# Minibinder mutations against a DUF4258 domain-containing protein

The surface covered by this 64-residue minibinder was a mostly helical face of a DUF4258 domain-containing protein from a Spirochaetota bacterium, mixing hydrophobic side chains with glutamates and bordered by strands and loops. All structures and outcomes here were computed, so every statement about binding is a prediction rather than a measurement.

Target sequence: MTITQHCVKQMHNRGITNTMVELVQLFGYQVGDRLIMDKKQIQELLDEINELRHQLLKMYEKGGVAVVEKNGALITAFAIQKRIGKIKKQYKHAG

Starting binder sequence: MSGQERMREFMRMYKEYRKTLSPSEALQKVLEEMRRELSKKSGSNVGLAQAIFALRVAKMEAAQ

Predicted complex (target, then binder):
């Protein structure tokens, strides 16, 4: 994305970051020549991000999550726990 | 085209792929297309757009 020096200065003066501009470009809607993310749109995205955050935190608490997938079918999924890590060391060969 | 209209087009693309592909395969194809299209314009936030799209697909699949 090309950005003019004038736009960079205006963004600095207004406290608008490159990340904010990209979010509007990715998730905004068009009204005339403007791309807009209003408070409703921002809140909806925040709710989605919070849902992802909660899922990731649950995965972290489980020590990670693994899935087994073949030919587009989910075969199994399981938590990677502290005990599983110790068992992994034992599954090196005995030999 | 706005970001919201672009996301709707990706969802239509997902549904078309789903006619012949599994959910995982269809999602992967659309995520690959999203990377190609969005990297032309935004670059650094493509991963976030992909994650949000995947969440929306998961909700759609669960709501049947």
């Amino acid at each position: 994305m090309t950005i003019t020096q004038h736009c960079v200065k205006q963004m600095h003066n207004r406290g608008i970051t490159n990340t904010m501009v990209e979010l509007v470009q990715l998730f905004g809607y068009q009204v005339g020549d403007r791309l807009i993310m209003d408070k409703k749109q921002i809140q909806e995205l925040l709710d989605e991000i919070n849902e992802l955050r909660h899922q990731l935190l649950k995965m972290y608490e489980k020590g990670g999550v693994a899935v087994v997938e073949k030919n587009g079918a989910l075969i199994t999924a399981f938590a990677i726990q502290k005990r599983i890590g110790k068992i992994k060391k034992q599954y090196k060969h005995a030999g | 085209m706005s970001g919201q209209e672009r996301m709707r087009e990706f969802m239509r693309m997902y549904k078309e792929y789903r006619k012949t592909l599994s959910p995982s395969e269809a999602l992967q194809k659309v995520l690959e297309e999203m990377r190609r299209e969005l990297s032309k314009k935004s670059g650094s936030n493509v991963g976030l757009a992909q994650a949000i799209f995947a969440l929306r697909v998961a909700k759609m699949e669960a709501a049947q």

In the starting model, the binder's first helix began against target residues Phe27 to Gln30, and its second reached toward target Glu69 and Gly72. Its third ran from target Glu22 across Leu26 and Phe27 to Glu48 and Glu51. Each trial mutated the running best, initially the starting design, and was compared with it.

## Trial 1: A49I

A49I, in the third helix, gave a poorer predicted binder and was dropped. Binder Ala49 had rested against target Leu26, whereas the mutant could not be placed reliably on the target. The larger, branched isoleucine may not have fitted so close to the leucine.

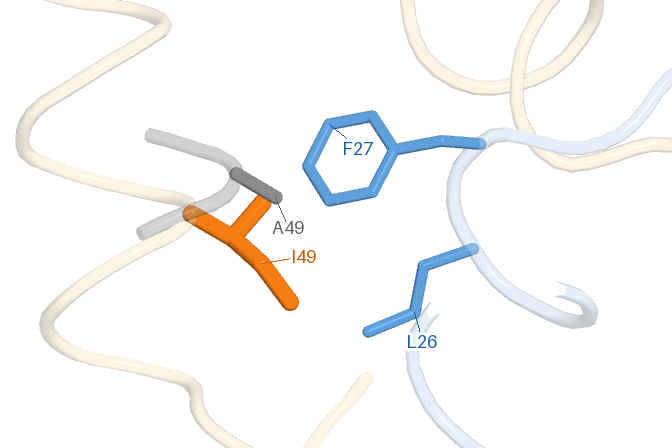
A49I beside target Leu26 and Phe27, with the old side chain gray, the new one orange and target residues blue. The close-ups each come from a single predicted structure, whose polar contacts are dashed; the text goes by what most predictions agree on, which may be fewer bonds.

## Trial 2: F53Q

F53Q, also in the third helix, was a predicted loss and was not kept. Binder Phe53 had made no consistent contact with the target, yet glutamine left the binding mode uncertain. The contacts did not explain this, though the ring may have supported the binder's own fold.

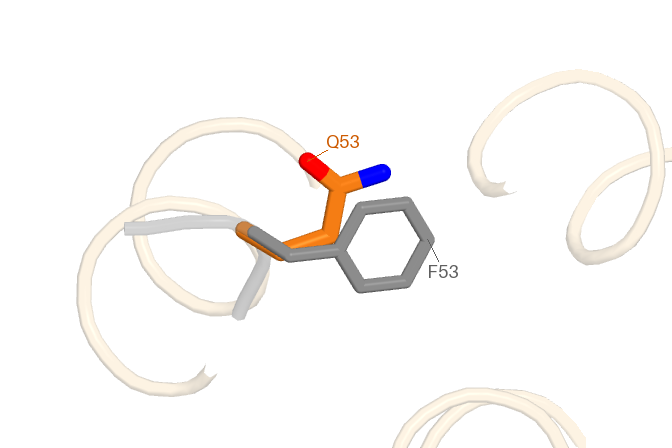
F53Q, with no target residue near enough to be drawn.

## Trial 3: L55T

L55T left predicted binding about level, so leucine stayed. In the third helix, binder Leu55 had lain against target Glu48, Glu51 and Leu52; the shorter threonine only grazed the last two. Close packing here apparently contributed little.

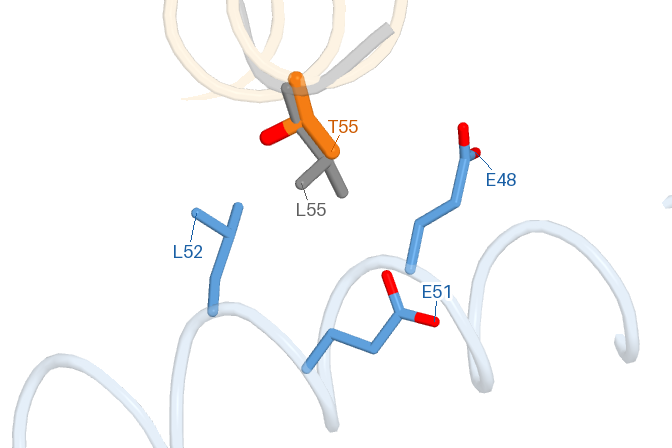
L55T with target Glu48, Glu51 and Leu52.

## Trial 4: Q28R and K41F

Q28R and K41F together were predicted to stabilize the complex, and this design became the running best. In the second helix, binder Gln28 had lacked a lasting target contact, while arginine formed a salt bridge with target Glu69. In the following loop, binder Lys41 had only brushed target Met1 and Gln25, while phenylalanine settled against Gln25. Binder Ser42 also gained contact with target Glu22. Charge pairing and added buried surface were both plausible causes, but neither mutation was tested alone.

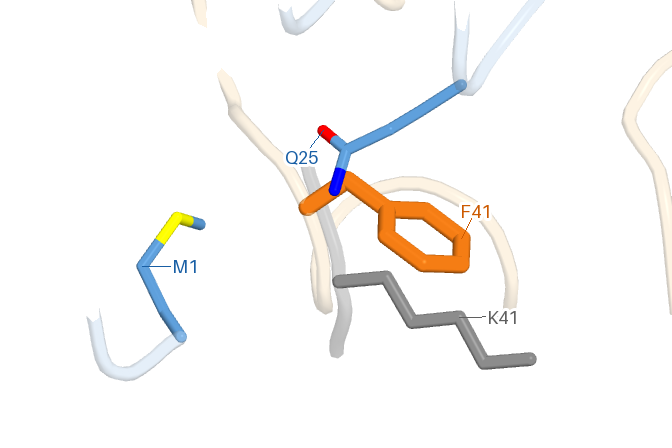
K41F with target Met1 and Gln25.

## Trial 5: R6T

R6T, in the first helix, was a large predicted loss and was discarded. Binder Arg6 had donated a hydrogen bond to the backbone of target Gln25, and with threonine no dependable arrangement of the complex emerged. Threonine is short and branches next to the backbone, which suits helices poorly, so the cause need not have been the missing bond.

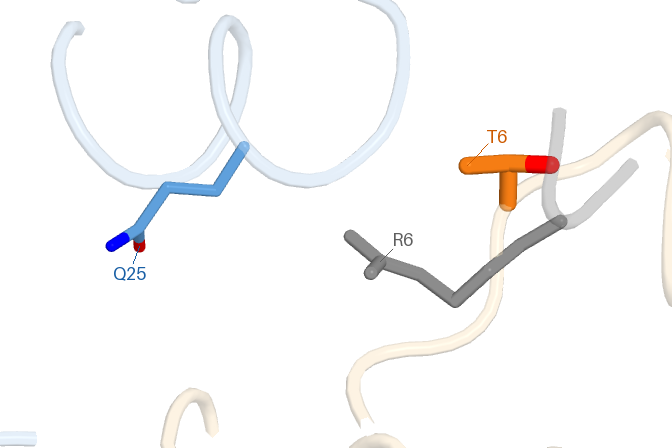
R6T with target Gln25.

## Trial 6: E25D

E25D made no real difference to predicted binding and was not adopted. Binder Glu25, in the second helix, had touched target Gly72. Aspartate instead sat near the like charge of target Glu69, but any repulsion seemed too small to matter.

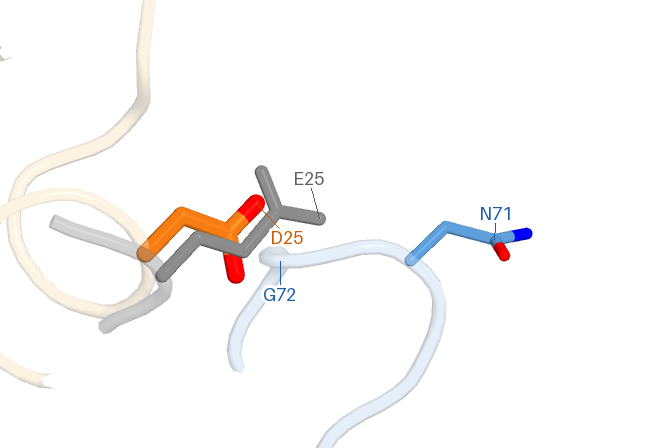
E25D with target Asn71 and Gly72.

## Trial 7: I52V

I52V was neutral in the prediction, and isoleucine was retained. From the third helix, binder Ile52 had reached target Phe27, Leu45 and Glu48. The smaller valine held only Phe27, suggesting that the aromatic ring was the partner that mattered most.

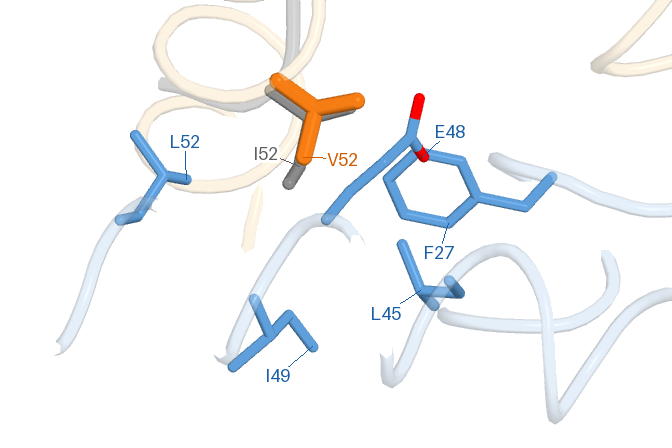
I52V among target Phe27, Leu45, Glu48, Ile49 and Leu52.

## Trial 8: S42P and R56M

S42P with R56M was predicted to destabilize the complex severely, and neither was kept. Binder Ser42, in the loop, had touched and hydrogen-bonded to target Glu22; binder Arg56, in the third helix, had formed a salt bridge with target Glu48. The double mutant had no well-defined position on the target. Proline cannot donate a hydrogen bond and methionine is uncharged, so either or both could have been responsible.

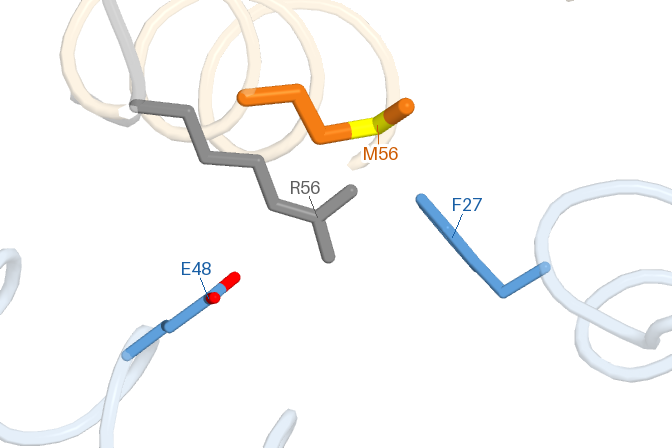
R56M with target Phe27 and Glu48.

## Trial 9: F41V and N45H

With F41V and N45H, predicted binding stayed about the same, and the running best stood. In the binder's loop, valine met target Gln25 as phenylalanine had. In the third helix, histidine preserved the hydrogen bond from binder Asn45 to target Glu22 and added packing against Thr19 and Glu22. Binder Ala49, however, lost touch with target Leu26. The mutations may each have been neutral, or may have offset one another.

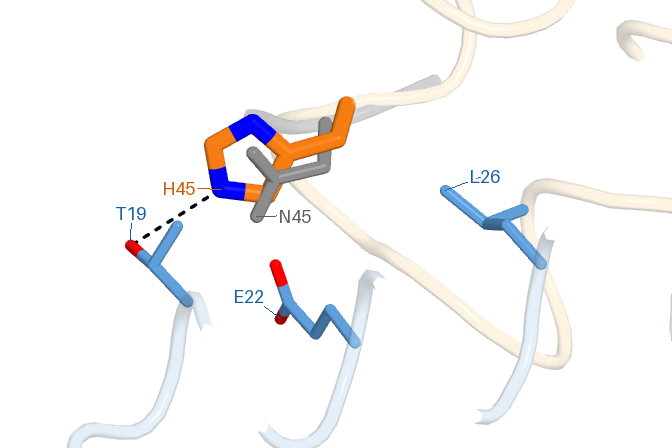
N45H with target Thr19, Glu22 and Leu26.

## Trial 10: S24T

S24T brought neither a predicted gain nor a loss, and was set aside. In the running best, binder Ser24 of the second helix only skimmed target Glu69 and Gly72. Threonine sat more snugly against Gly72, but an extra methyl group beside a glycine probably buried little surface.

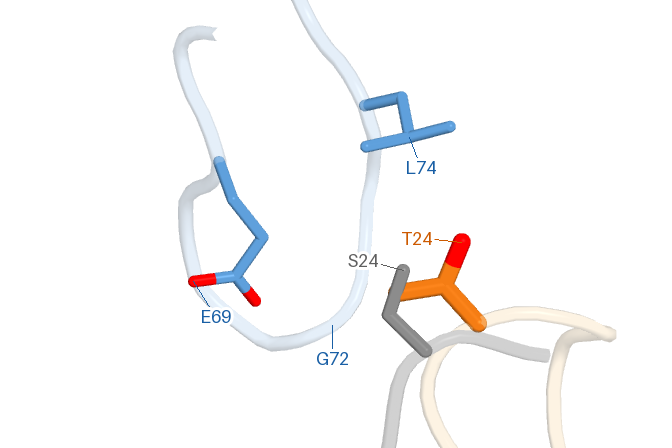
S24T with target Glu69, Gly72 and Leu74.

## Trial 11: R6Y

R6Y gave a comparable predicted binder, so arginine remained. Tyrosine gave up the hydrogen bond from binder Arg6 to the target Gln25 backbone and found no regular partner instead. That bond therefore looked dispensable, and the earlier loss with threonine more likely reflected its small size or its effect on the helix.

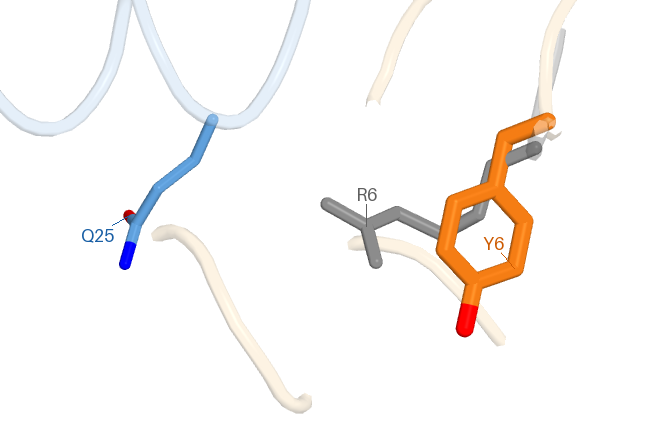
R6Y with target Gln25.

## Trial 12: R56I

R56I was a predicted loss and was rejected. Isoleucine could not replace the salt bridge from binder Arg56 to target Glu48, and the binder's placement became uncertain. Both designs lacking this arginine had fared worse, consistent with a need for positive charge here, although this trial did not establish what methionine alone would do.

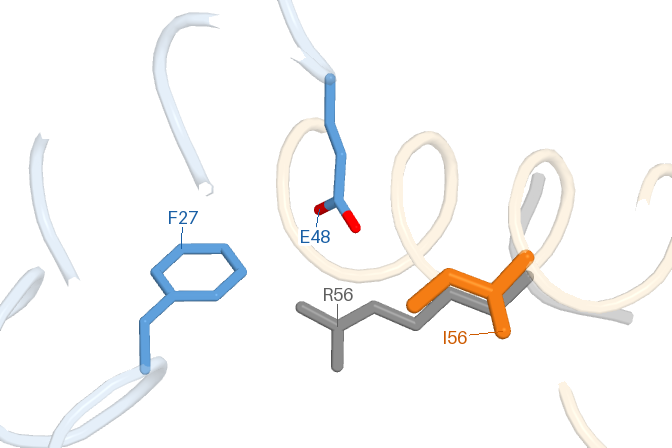
R56I with target Phe27 and Glu48.

## Trial 13: S24R

S24R produced a better predicted binder, which became the running best. Binder Ser24 had been in faint contact with target Glu69 and Gly72, and arginine itself only brushed Glu69. Elsewhere, binder Phe41 gained contact with target Glu22, and binder Ser42 traded packing against that glutamate for a backbone hydrogen bond. Binder Ser22 and Glu25 lost their contacts with target Gly72. Attraction to Glu69, which serine and threonine could not offer, or a small shift of the binder may have supplied the gain.

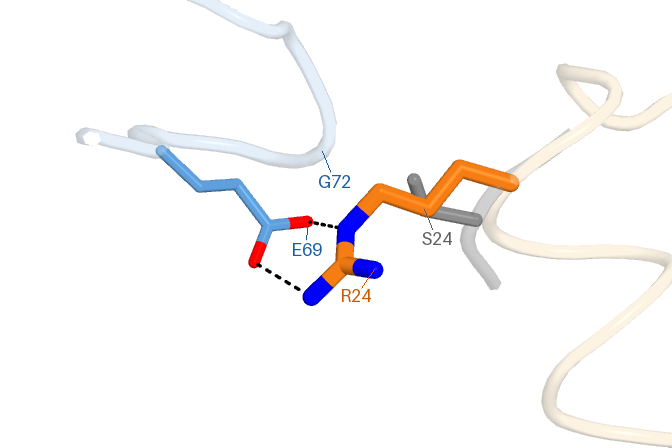
S24R with target Glu69 and Gly72.

## Trial 14: N45L

N45L was a predicted gain and was carried forward. Binder Asn45 had hydrogen-bonded to target Glu22; leucine exchanged that bond for packing against Thr19 and Glu22. It probably covered their nonpolar carbons well, and it also favors helices more than asparagine does. Histidine had reached the same residues without a gain, but it is more polar and had come with F41V.

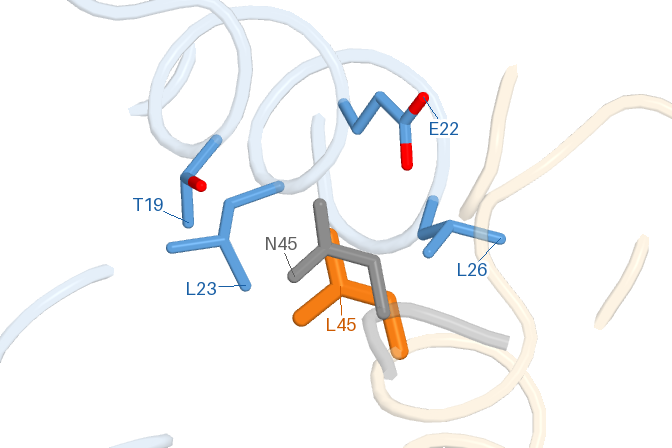
N45L with target Thr19, Glu22, Leu23 and Leu26.

## Trial 15: E5S

E5S, in the first helix, was predicted to destabilize the complex and was not kept. Binder Glu5 had only grazed target Gln30, while serine lay against Tyr29. Binder Gln4 gained a backbone hydrogen bond with target Gln30, and binder Arg8 and Ile52 reached target Tyr29 and Leu52, respectively. However, binder Ser2 left target Tyr29 and Gln30, and binder Gly3 lost its backbone hydrogen bond with target Gln25. The new contacts apparently did not compensate for the rearranged N-terminus.

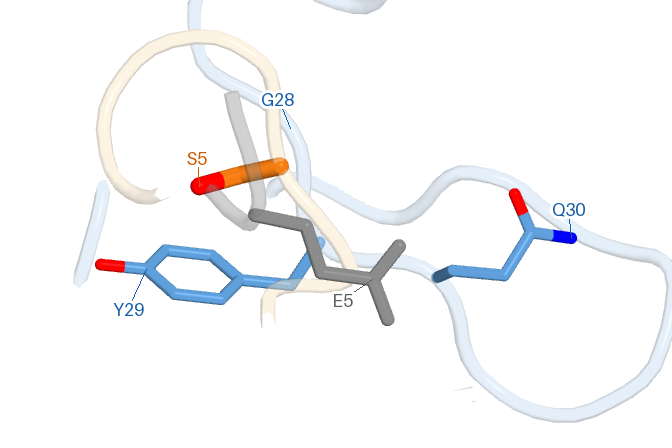
E5S with target Gly28, Tyr29 and Gln30.

## Trial 16: S44A

S44A left the prediction essentially unchanged and was not adopted. Binder Ser44, in the third helix, had hydrogen-bonded to target Glu22 in the starting design but had no persistent partner in the running best. Alanine had none either, so little seemed to be at stake.

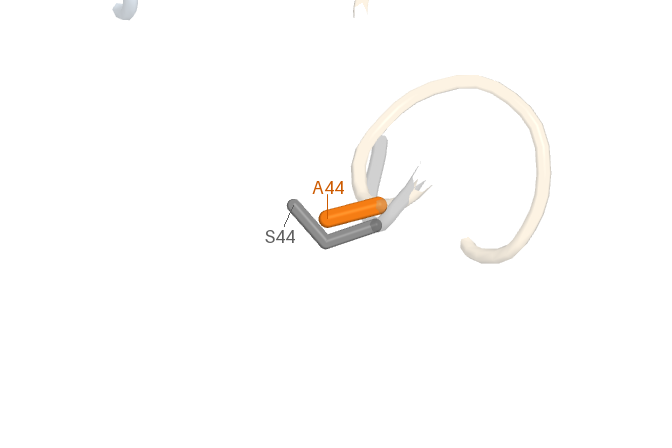
S44A, with no target residue close enough to appear.

## The resulting design

The best design overall came from trial 14 and carried S24R, Q28R, K41F and N45L. It was a far better predicted binder than the start, with a confidently modelled interface. In this model, binder Arg24 formed a salt bridge with target Glu69 and lay against Leu74, while Arg28 was no longer among the main contacts.

Final binder sequence: MSGQERMREFMRMYKEYRKTLSPREALRKVLEEMRRELSKFSGSLVGLAQAIFALRVAKMEAAQ

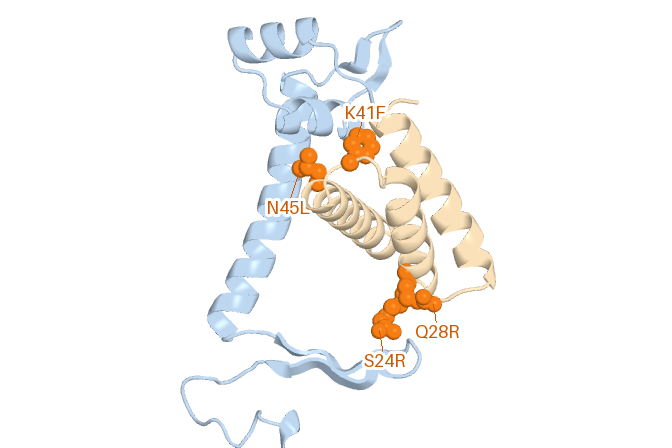
The whole final complex, with the target pale blue, the binder pale orange and side chains that differ from the start as orange spheres.

## What this target wants from a binder

The predictions favored nonpolar cover over the target's central patch: binder Met7, Leu48 and isoleucine or valine at 52 on target Phe27, and binder Leu38 and Phe41 on target Leu26. At binder position 45, beside target Thr19 and Glu22, they preferred leucine to asparagine.

Around that patch, they favored positive charges facing the target's glutamates, with binder Arg24 at Glu69 and Arg56 at Glu48. Binder Lys59 paired with target Glu51, though it was never varied. Hydrogen bonds from binder Gly3 and Gln4 to the target backbone around Gly28, and from binder Ser42 to target Glu22, completed the modelled interface.

On the binder, the predictions argued against isoleucine at 49 or 56, glutamine at 53, threonine at 6, serine at 5, and proline at 42 combined with methionine at 56. They were indifferent to the substitutions tried at 25, 44 and 55.